# Side-chain swaps in a minibinder against a Microviridae nonstructural protein

The binder covers a patch of strands and an adjoining loop, with nonpolar side chains in the middle and charged ones at the edges. This surface belongs to the target, a nonstructural protein from unclassified Microviridae, possibly a single domain of it.

Target sequence: MIYKIYSIFDAKVEAYLAPIFLRSHGEAIRSFEGAALDEKSQFHRNAEDYTLFHLGEFDDSTALFQMEMIPVPLAKAHEVLARQASAA

Starting binder, 92 residues: SSPREAAIRAFVRHALRDPRTRRRVRDVVRRAEGGATDRDKREAIQLLIKFAVKHDLMGEYHDVIESAGRHIDEIFAIIREEVRRAEPGEGQ

Predicted complex (target, then binder):
Amino acid sequence: MIYKIYSIFDAKVEAYLAPIFLRSHGEAIRSFEGAALDEKSQFHRNAEDYTLFHLGEFDDSTALFQMEMIPVPLAKAHEVLARQASAA
Amino acid sequence: SSPREAAIRAFVRHALRDPRTRRRVRDVVRRAEGGATDRDKREAIQLLIKFAVKHDLMGEYHDVIESAGRHIDEIFAIIREEVRRAEPGEGQ
């Protein structure tokens, strides 16, 4: 099975949060969007600071990682909030 | 020049207009004058991507950003050219 590896970049401290393993970009984006829309979360309160990145993959049959040469940004919390406001 | 080269150069020039990004990228380029490592090249490119993220420009430079890992040497060469071009007094 191939897991995909994601992290959230915190621009205020200029660091990536602990990575998470999910099965697809869609799952990661939906989870991140849900967190950004949650008024109690830091991703909502400081949405301009948080961006979801794809880092690579992990193959559980070989224990090998295949990492992106450059982390790839997928979604910014601020844009999630702006898009939801427009769709409403 | 190719459409890809033009897109990369536009992105680099835009990022280097930001003083903080320019300073950080210039520091990487200067450190790498004796021979850029893969780490140096990736660091410089990541600074450009972080600029785009901070300024809500991911959509405008989507193609360059998404493909950056496949064109590391080309992008870094353009970064070095544009840093040199932007220096006061042109360095001589």

All structures and outcomes here are computed rather than measured, so real binding may differ. Each design is compared with the parent sequence, the best so far. Residues belong to the binder unless marked as the target's.

## I49V+I65L

Problem. Ile49 in helix 3 and Ile65 in helix 4 both rest on target Pro73. Does I49V+I65L reduce binding?

Solution. No, predicted binding increases, and this becomes the parent sequence. Both contacts persist, while Val49 adds target Phe53, Met58 reaches target Leu74, and Ala68 meets target Ile70. Together, the reshaped nonpolar side chains may let the helices settle closer.

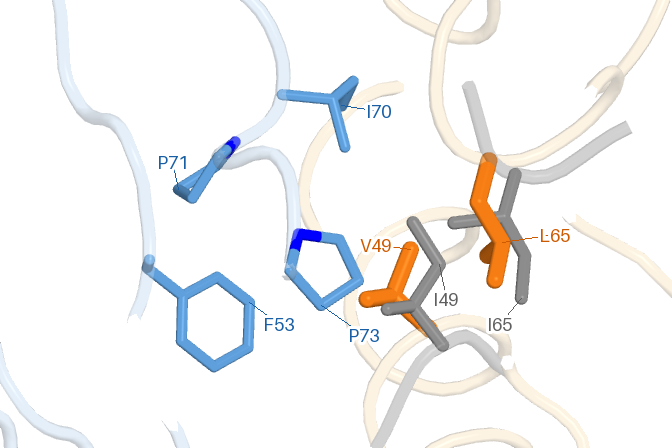
I49V+I65L near target Phe53 and Pro73, with old side chains gray, new ones orange and target residues blue. Dashes in these pictures mark polar contacts in a single prediction; some don't hold up in repeat predictions, and the text doesn't count them.

## V53E+D56Q

Problem. Val53 in helix 3 touches target Thr51 and Pro73, and its backbone hydrogen-bonds to target Lys76. Loop residue Asp56 forms a salt bridge with that lysine, near the like-charged target Glu79. What would you expect from V53E+D56Q?

Solution. Expect much weaker binding. No reliable bound arrangement emerges. Burying a charge and removing a salt bridge could both contribute.

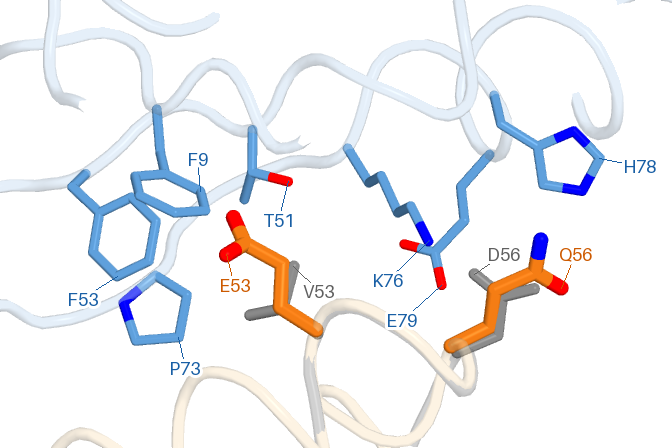
V53E+D56Q laid onto the parent's pose, near target Thr51, Pro73 and Lys76.

## V53L+A68Q

Problem. Val53 sits against target Thr51 and Pro73, and Ala68 in helix 4 against target Ile70. Does V53L+A68Q do anything to binding?

Solution. Yes, it greatly weakens predicted binding, leaving the binder's placement uncertain. Either larger side chain may crowd the interface.

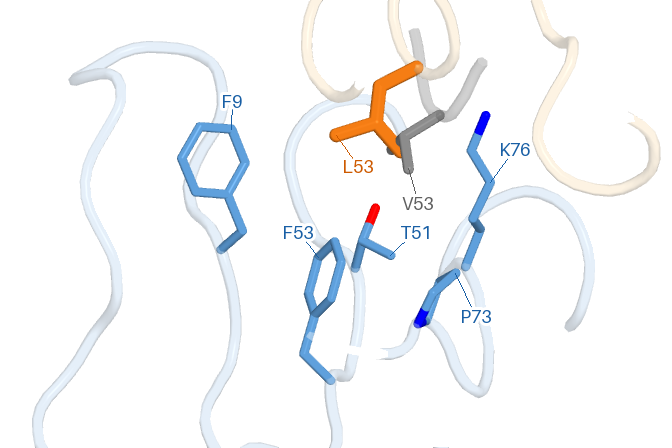
V53L near target Thr51, Phe53 and Pro73.

## V53A+D56R

Problem. Val53 meets target Thr51, Pro73 and Lys76, while Asp56 pairs with that lysine. Gain, loss or no change from V53A+D56R?

Solution. A large predicted loss. Ala53 keeps only target Thr51, and Arg56 trades the salt bridge for a hydrogen bond to target His78. Alanine may underfill the site, and arginine may repel the lysine.

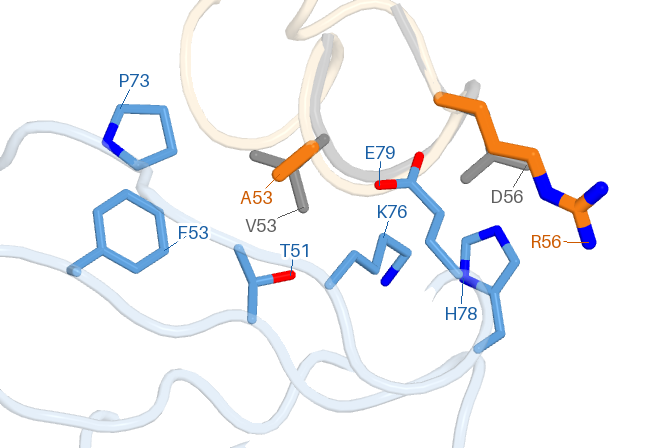
V53A+D56R near target Thr51, Lys76 and His78.

## K50E+D56L

Problem. Lys50 in helix 3 lies against target Phe9, and Asp56 pairs with target Lys76. Does K50E+D56L reduce binding?

Solution. Yes, predicted binding falls sharply. Glu50 has no stable contact, and Leu56 touches target Lys76 and Glu79 without pairing charges. Arg20 and Arg24 lose their salt bridges to target Glu14, suggesting a wider shift.

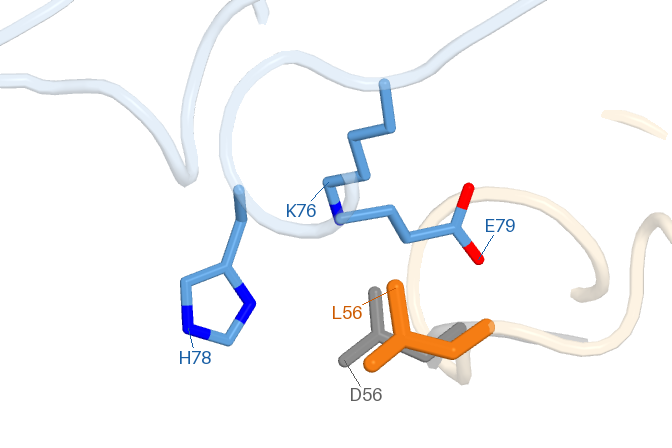
D56L near target Lys76, His78 and Glu79.

## I45Q+M58R

Problem. Ile45 in helix 3 touches target Ile70, while loop residue Met58 covers target Thr51, Pro73, Leu74 and Ala75. What would you expect from I45Q+M58R?

Solution. Expect far weaker binding, with no dependable docking. Both swaps put polar groups against largely nonpolar surface, where shedding water is probably costly.

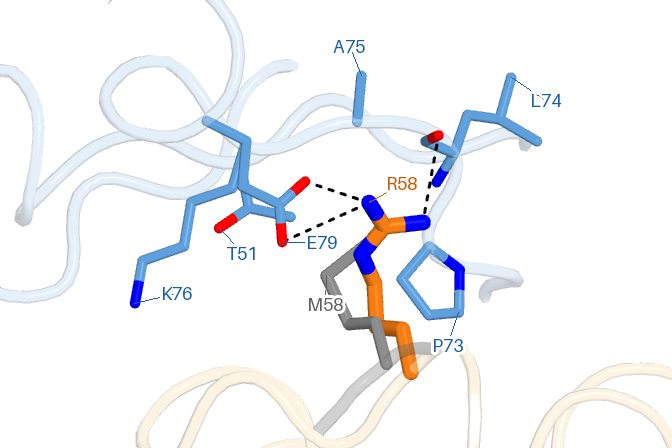
M58R near target Pro73, Leu74 and Ala75.

## R20H+R42F

Problem. Arg20 in helix 2 pairs with target Glu14, and Arg42 in helix 3 lies along target Met69 and Ile70. Does R20H+R42F affect binding at all?

Solution. Yes, it weakens predicted binding. Phe42 keeps the same neighbors, but His20 has no stable partner. Arg24, Gln46 and Met58 lose target Glu14, Pro71 and Leu74, respectively, so the cost may be spread across the interface.

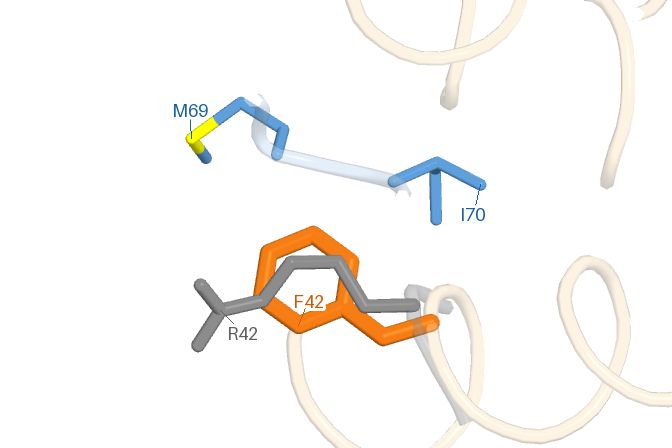
R42F near target Met69 and Ile70.

## R20K+L48V

Problem. Arg20 pairs with target Glu14, while Leu48 in helix 3 has no lasting target contact. Gain, loss or no change from R20K+L48V?

Solution. Essentially no predicted change, and the parent sequence stays. Neither new residue steadily engages the target, and Val49 loses target Phe53. That contact and Arg20's salt bridge seem dispensable here.

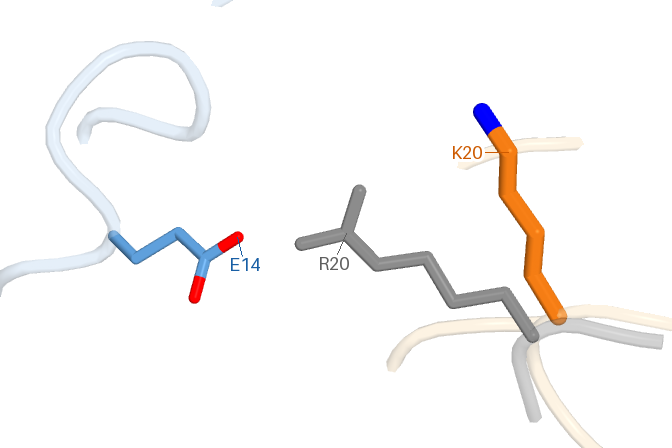
R20K near target Glu14.

## R42L+Q46W

Problem. Arg42 touches target Met69 and Ile70, and Gln46, a helical turn away, touches target Ile70 and Pro71. Does R42L+Q46W reduce binding?

Solution. Yes, predicted binding drops greatly. Leu42 retains the contacts, while Trp46 turns to target Phe9, Tyr16 and Phe53. Lys50 leaves target Phe9 and replaces Arg20 and Arg24 at target Glu14. The bulky ring may disrupt more than it adds.

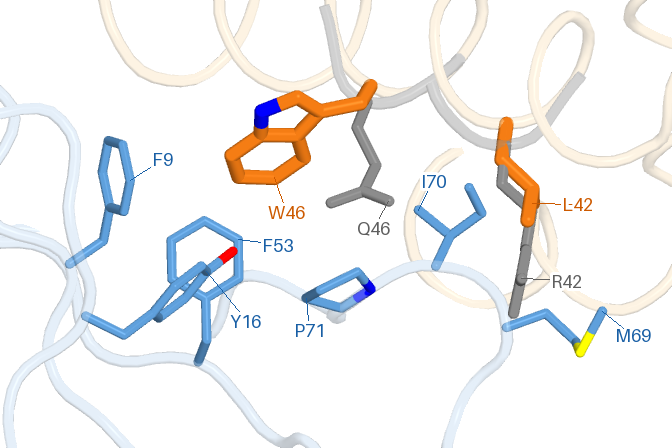
R42L+Q46W near target Phe9, Tyr16, Phe53 and Met69.

## V49Q+L65I

Problem. Val49 and Leu65 flank target Pro73, with Val49 also meeting target Phe53. What would you expect from V49Q+L65I?

Solution. Expect much weaker binding. Ile65 keeps its contact, but Gln49 exchanges nonpolar packing for a hydrogen bond to the backbone of target Pro71. Gln46, Lys50 and Met58 also lose contacts, which the new bond probably cannot repay.

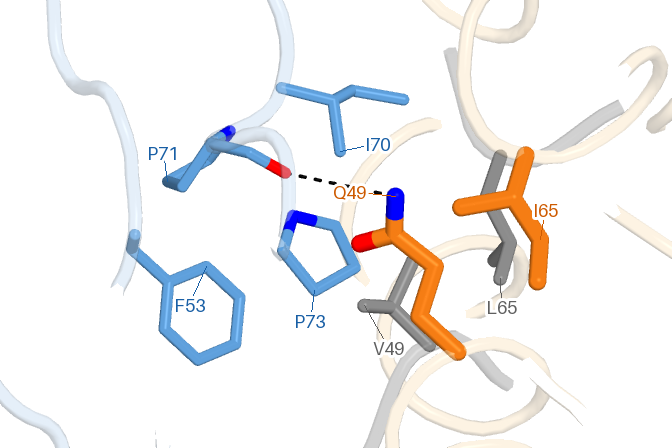
V49Q+L65I near target Phe53, Pro71 and Pro73.

## D56E+L65F

Problem. Asp56 pairs with target Lys76, and Leu65 rests on target Pro73. Does D56E+L65F do anything to binding?

Solution. Yes, it severely weakens predicted binding. Glu56 loses the salt bridge and hydrogen-bonds to target His78, still near target Glu79. Phe65 keeps the proline contact. The acid's extra length or the ring's bulk may be responsible.

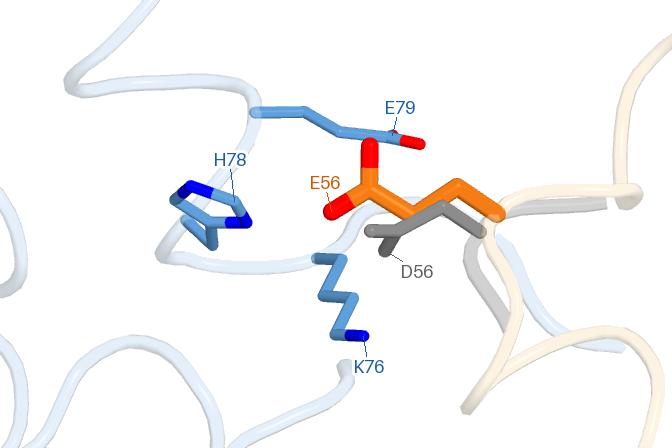
D56E near target Lys76, His78 and Glu79.

## I45V+Q46E

Problem. Ile45 and Gln46 share target Ile70, and Gln46 also reaches target Pro71. Gain, loss or no change from I45V+Q46E?

Solution. No appreciable predicted change, so neither swap is kept. Both residues still touch target Ile70, though the proline contact goes. Their broadly similar shapes may preserve enough packing.

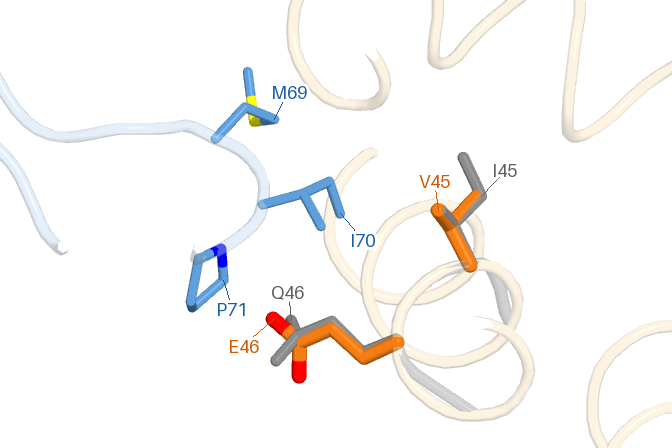
I45V+Q46E near target Ile70 and Pro71.

## P19R+R42Q

Problem. Pro19 in helix 2 has no stable target contact, while Arg42 lies along target Met69 and Ile70. Does P19R+R42Q reduce binding?

Solution. No, predicted binding increases, and this becomes the parent sequence. Gln42 keeps that packing and hydrogen-bonds to the backbone of target Met69, plausibly anchoring the loop. Arg19 finds no steady partner but could help indirectly through helix 2.

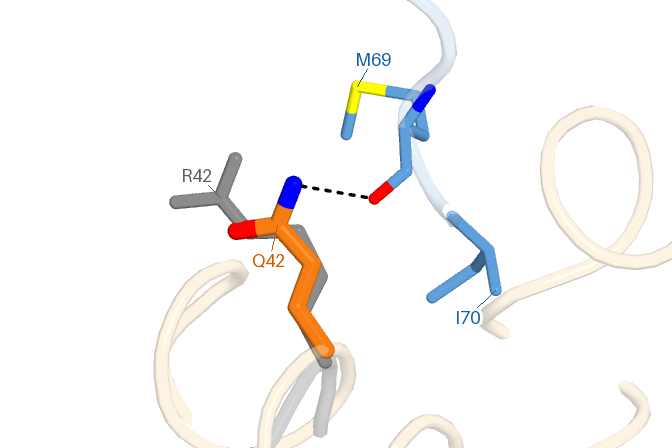
R42Q near target Met69 and Ile70.

## M58F+G69V

Problem. Met58 covers target Pro73, Leu74 and Ala75, and Gly69 in helix 4 grazes target Met69 and Ile70. What would you expect from M58F+G69V?

Solution. Expect far weaker binding. The binder cannot be placed reliably, perhaps because one or both sites lack room for added bulk.

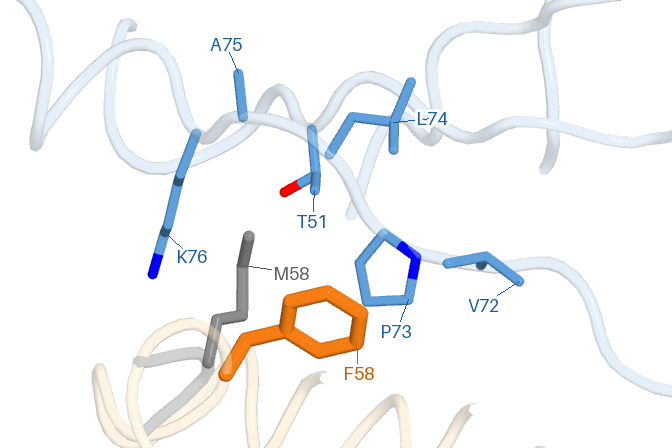
M58F laid onto the parent's pose, near target Pro73, Leu74 and Ala75.

## D38E+Q46I

Problem. Asp38 in helix 3 brushes target Met69, and Gln46 meets target Ile70 and Pro71. Does D38E+Q46I affect binding at all?

Solution. Yes, it weakens predicted binding. Glu38 now rests against target Met69 and Ile46 keeps the same partners, so the contacts do not explain the decline.

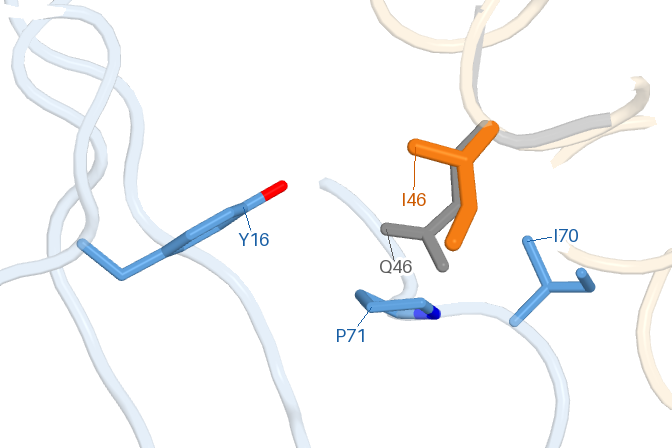
Q46I near target Tyr16, Ile70 and Pro71.

## M58Y+E66D

Problem. Met58 spans target Pro73 through Ala75, while Glu66 in helix 4 skims target Val72. Gain, loss or no change from M58Y+E66D?

Solution. A large predicted loss. Tyr58 hydrogen-bonds to target Glu79 and the backbone of target Lys76 but leaves target Leu74 and Ala75. Asp66 stays peripheral, and Gln46 loses target Ile70. Flexible methionine may follow this strand better than a ring does.

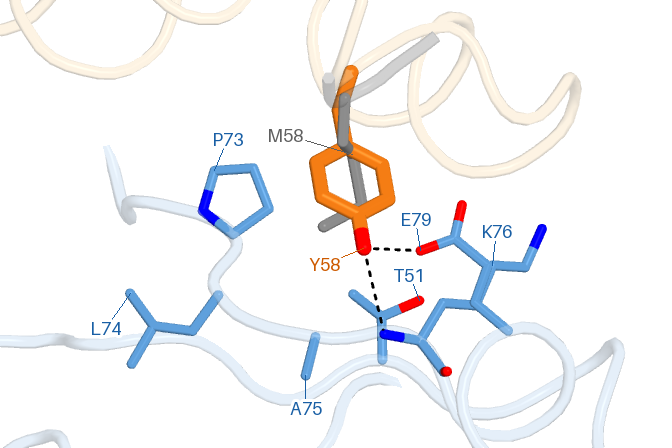
M58Y near target Pro73, Lys76 and Glu79.

## K50A+E66R

Problem. Lys50 lies against target Phe9, and Glu66 grazes target Val72. Does K50A+E66R reduce binding?

Solution. Yes, predicted binding falls steeply. Ala50 loses the contact, while Arg66 remains marginal. Lysine's long hydrocarbon stem probably suits the aromatic ring, though the charge reversal at 66 may also matter.

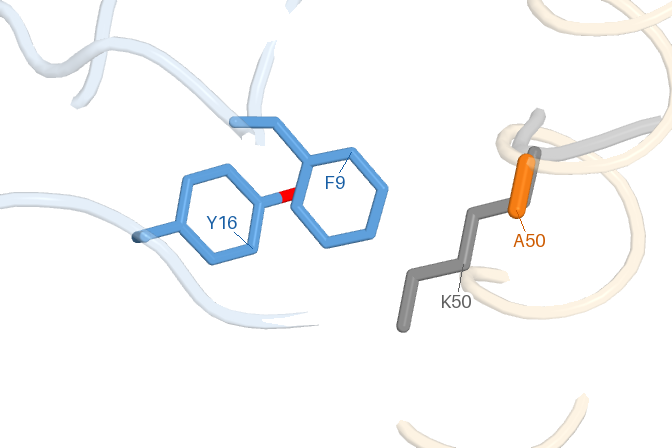
K50A near target Phe9 and Tyr16.

## What this target wants from a binder

The best design carries P19R+R42Q+I49V+I65L and is predicted to bind far better than the start, with a confidently modelled interface.

Final sequence: SSPREAAIRAFVRHALRDRRTRRRVRDVVRRAEGGATDRDKQEAIQLLVKFAVKHDLMGEYHDVLESAGRHIDEIFAIIREEVRRAEPGEGQ

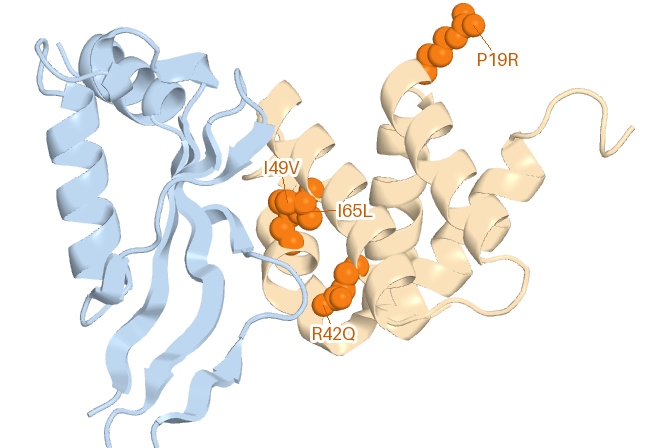
The final complex, with the target pale blue, the binder pale orange and the P19R+R42Q+I49V+I65L side chains as orange spheres.

The predictions favor a close nonpolar fit. Val49, Val53, Met58 and Leu65 surround target Pro73, while Ile45, Ala68 and Ile72 cover target Ile70 alongside Gln46. At the edges, they favor Gln42 bonding to the target's loop backbone, a long Lys50 against target Phe9, and a short acidic Asp56 paired with target Lys76. Conservative swaps at binder positions 20, 45, 46 and 48 appear tolerated.

The predictions disfavor polar groups in the nonpolar center, aromatic bulk at binder positions 46, 58 and 65, resizing Val53, and hydrogen bonds gained at the expense of packing. Because every swap comes with a partner, each single-position preference remains an inference.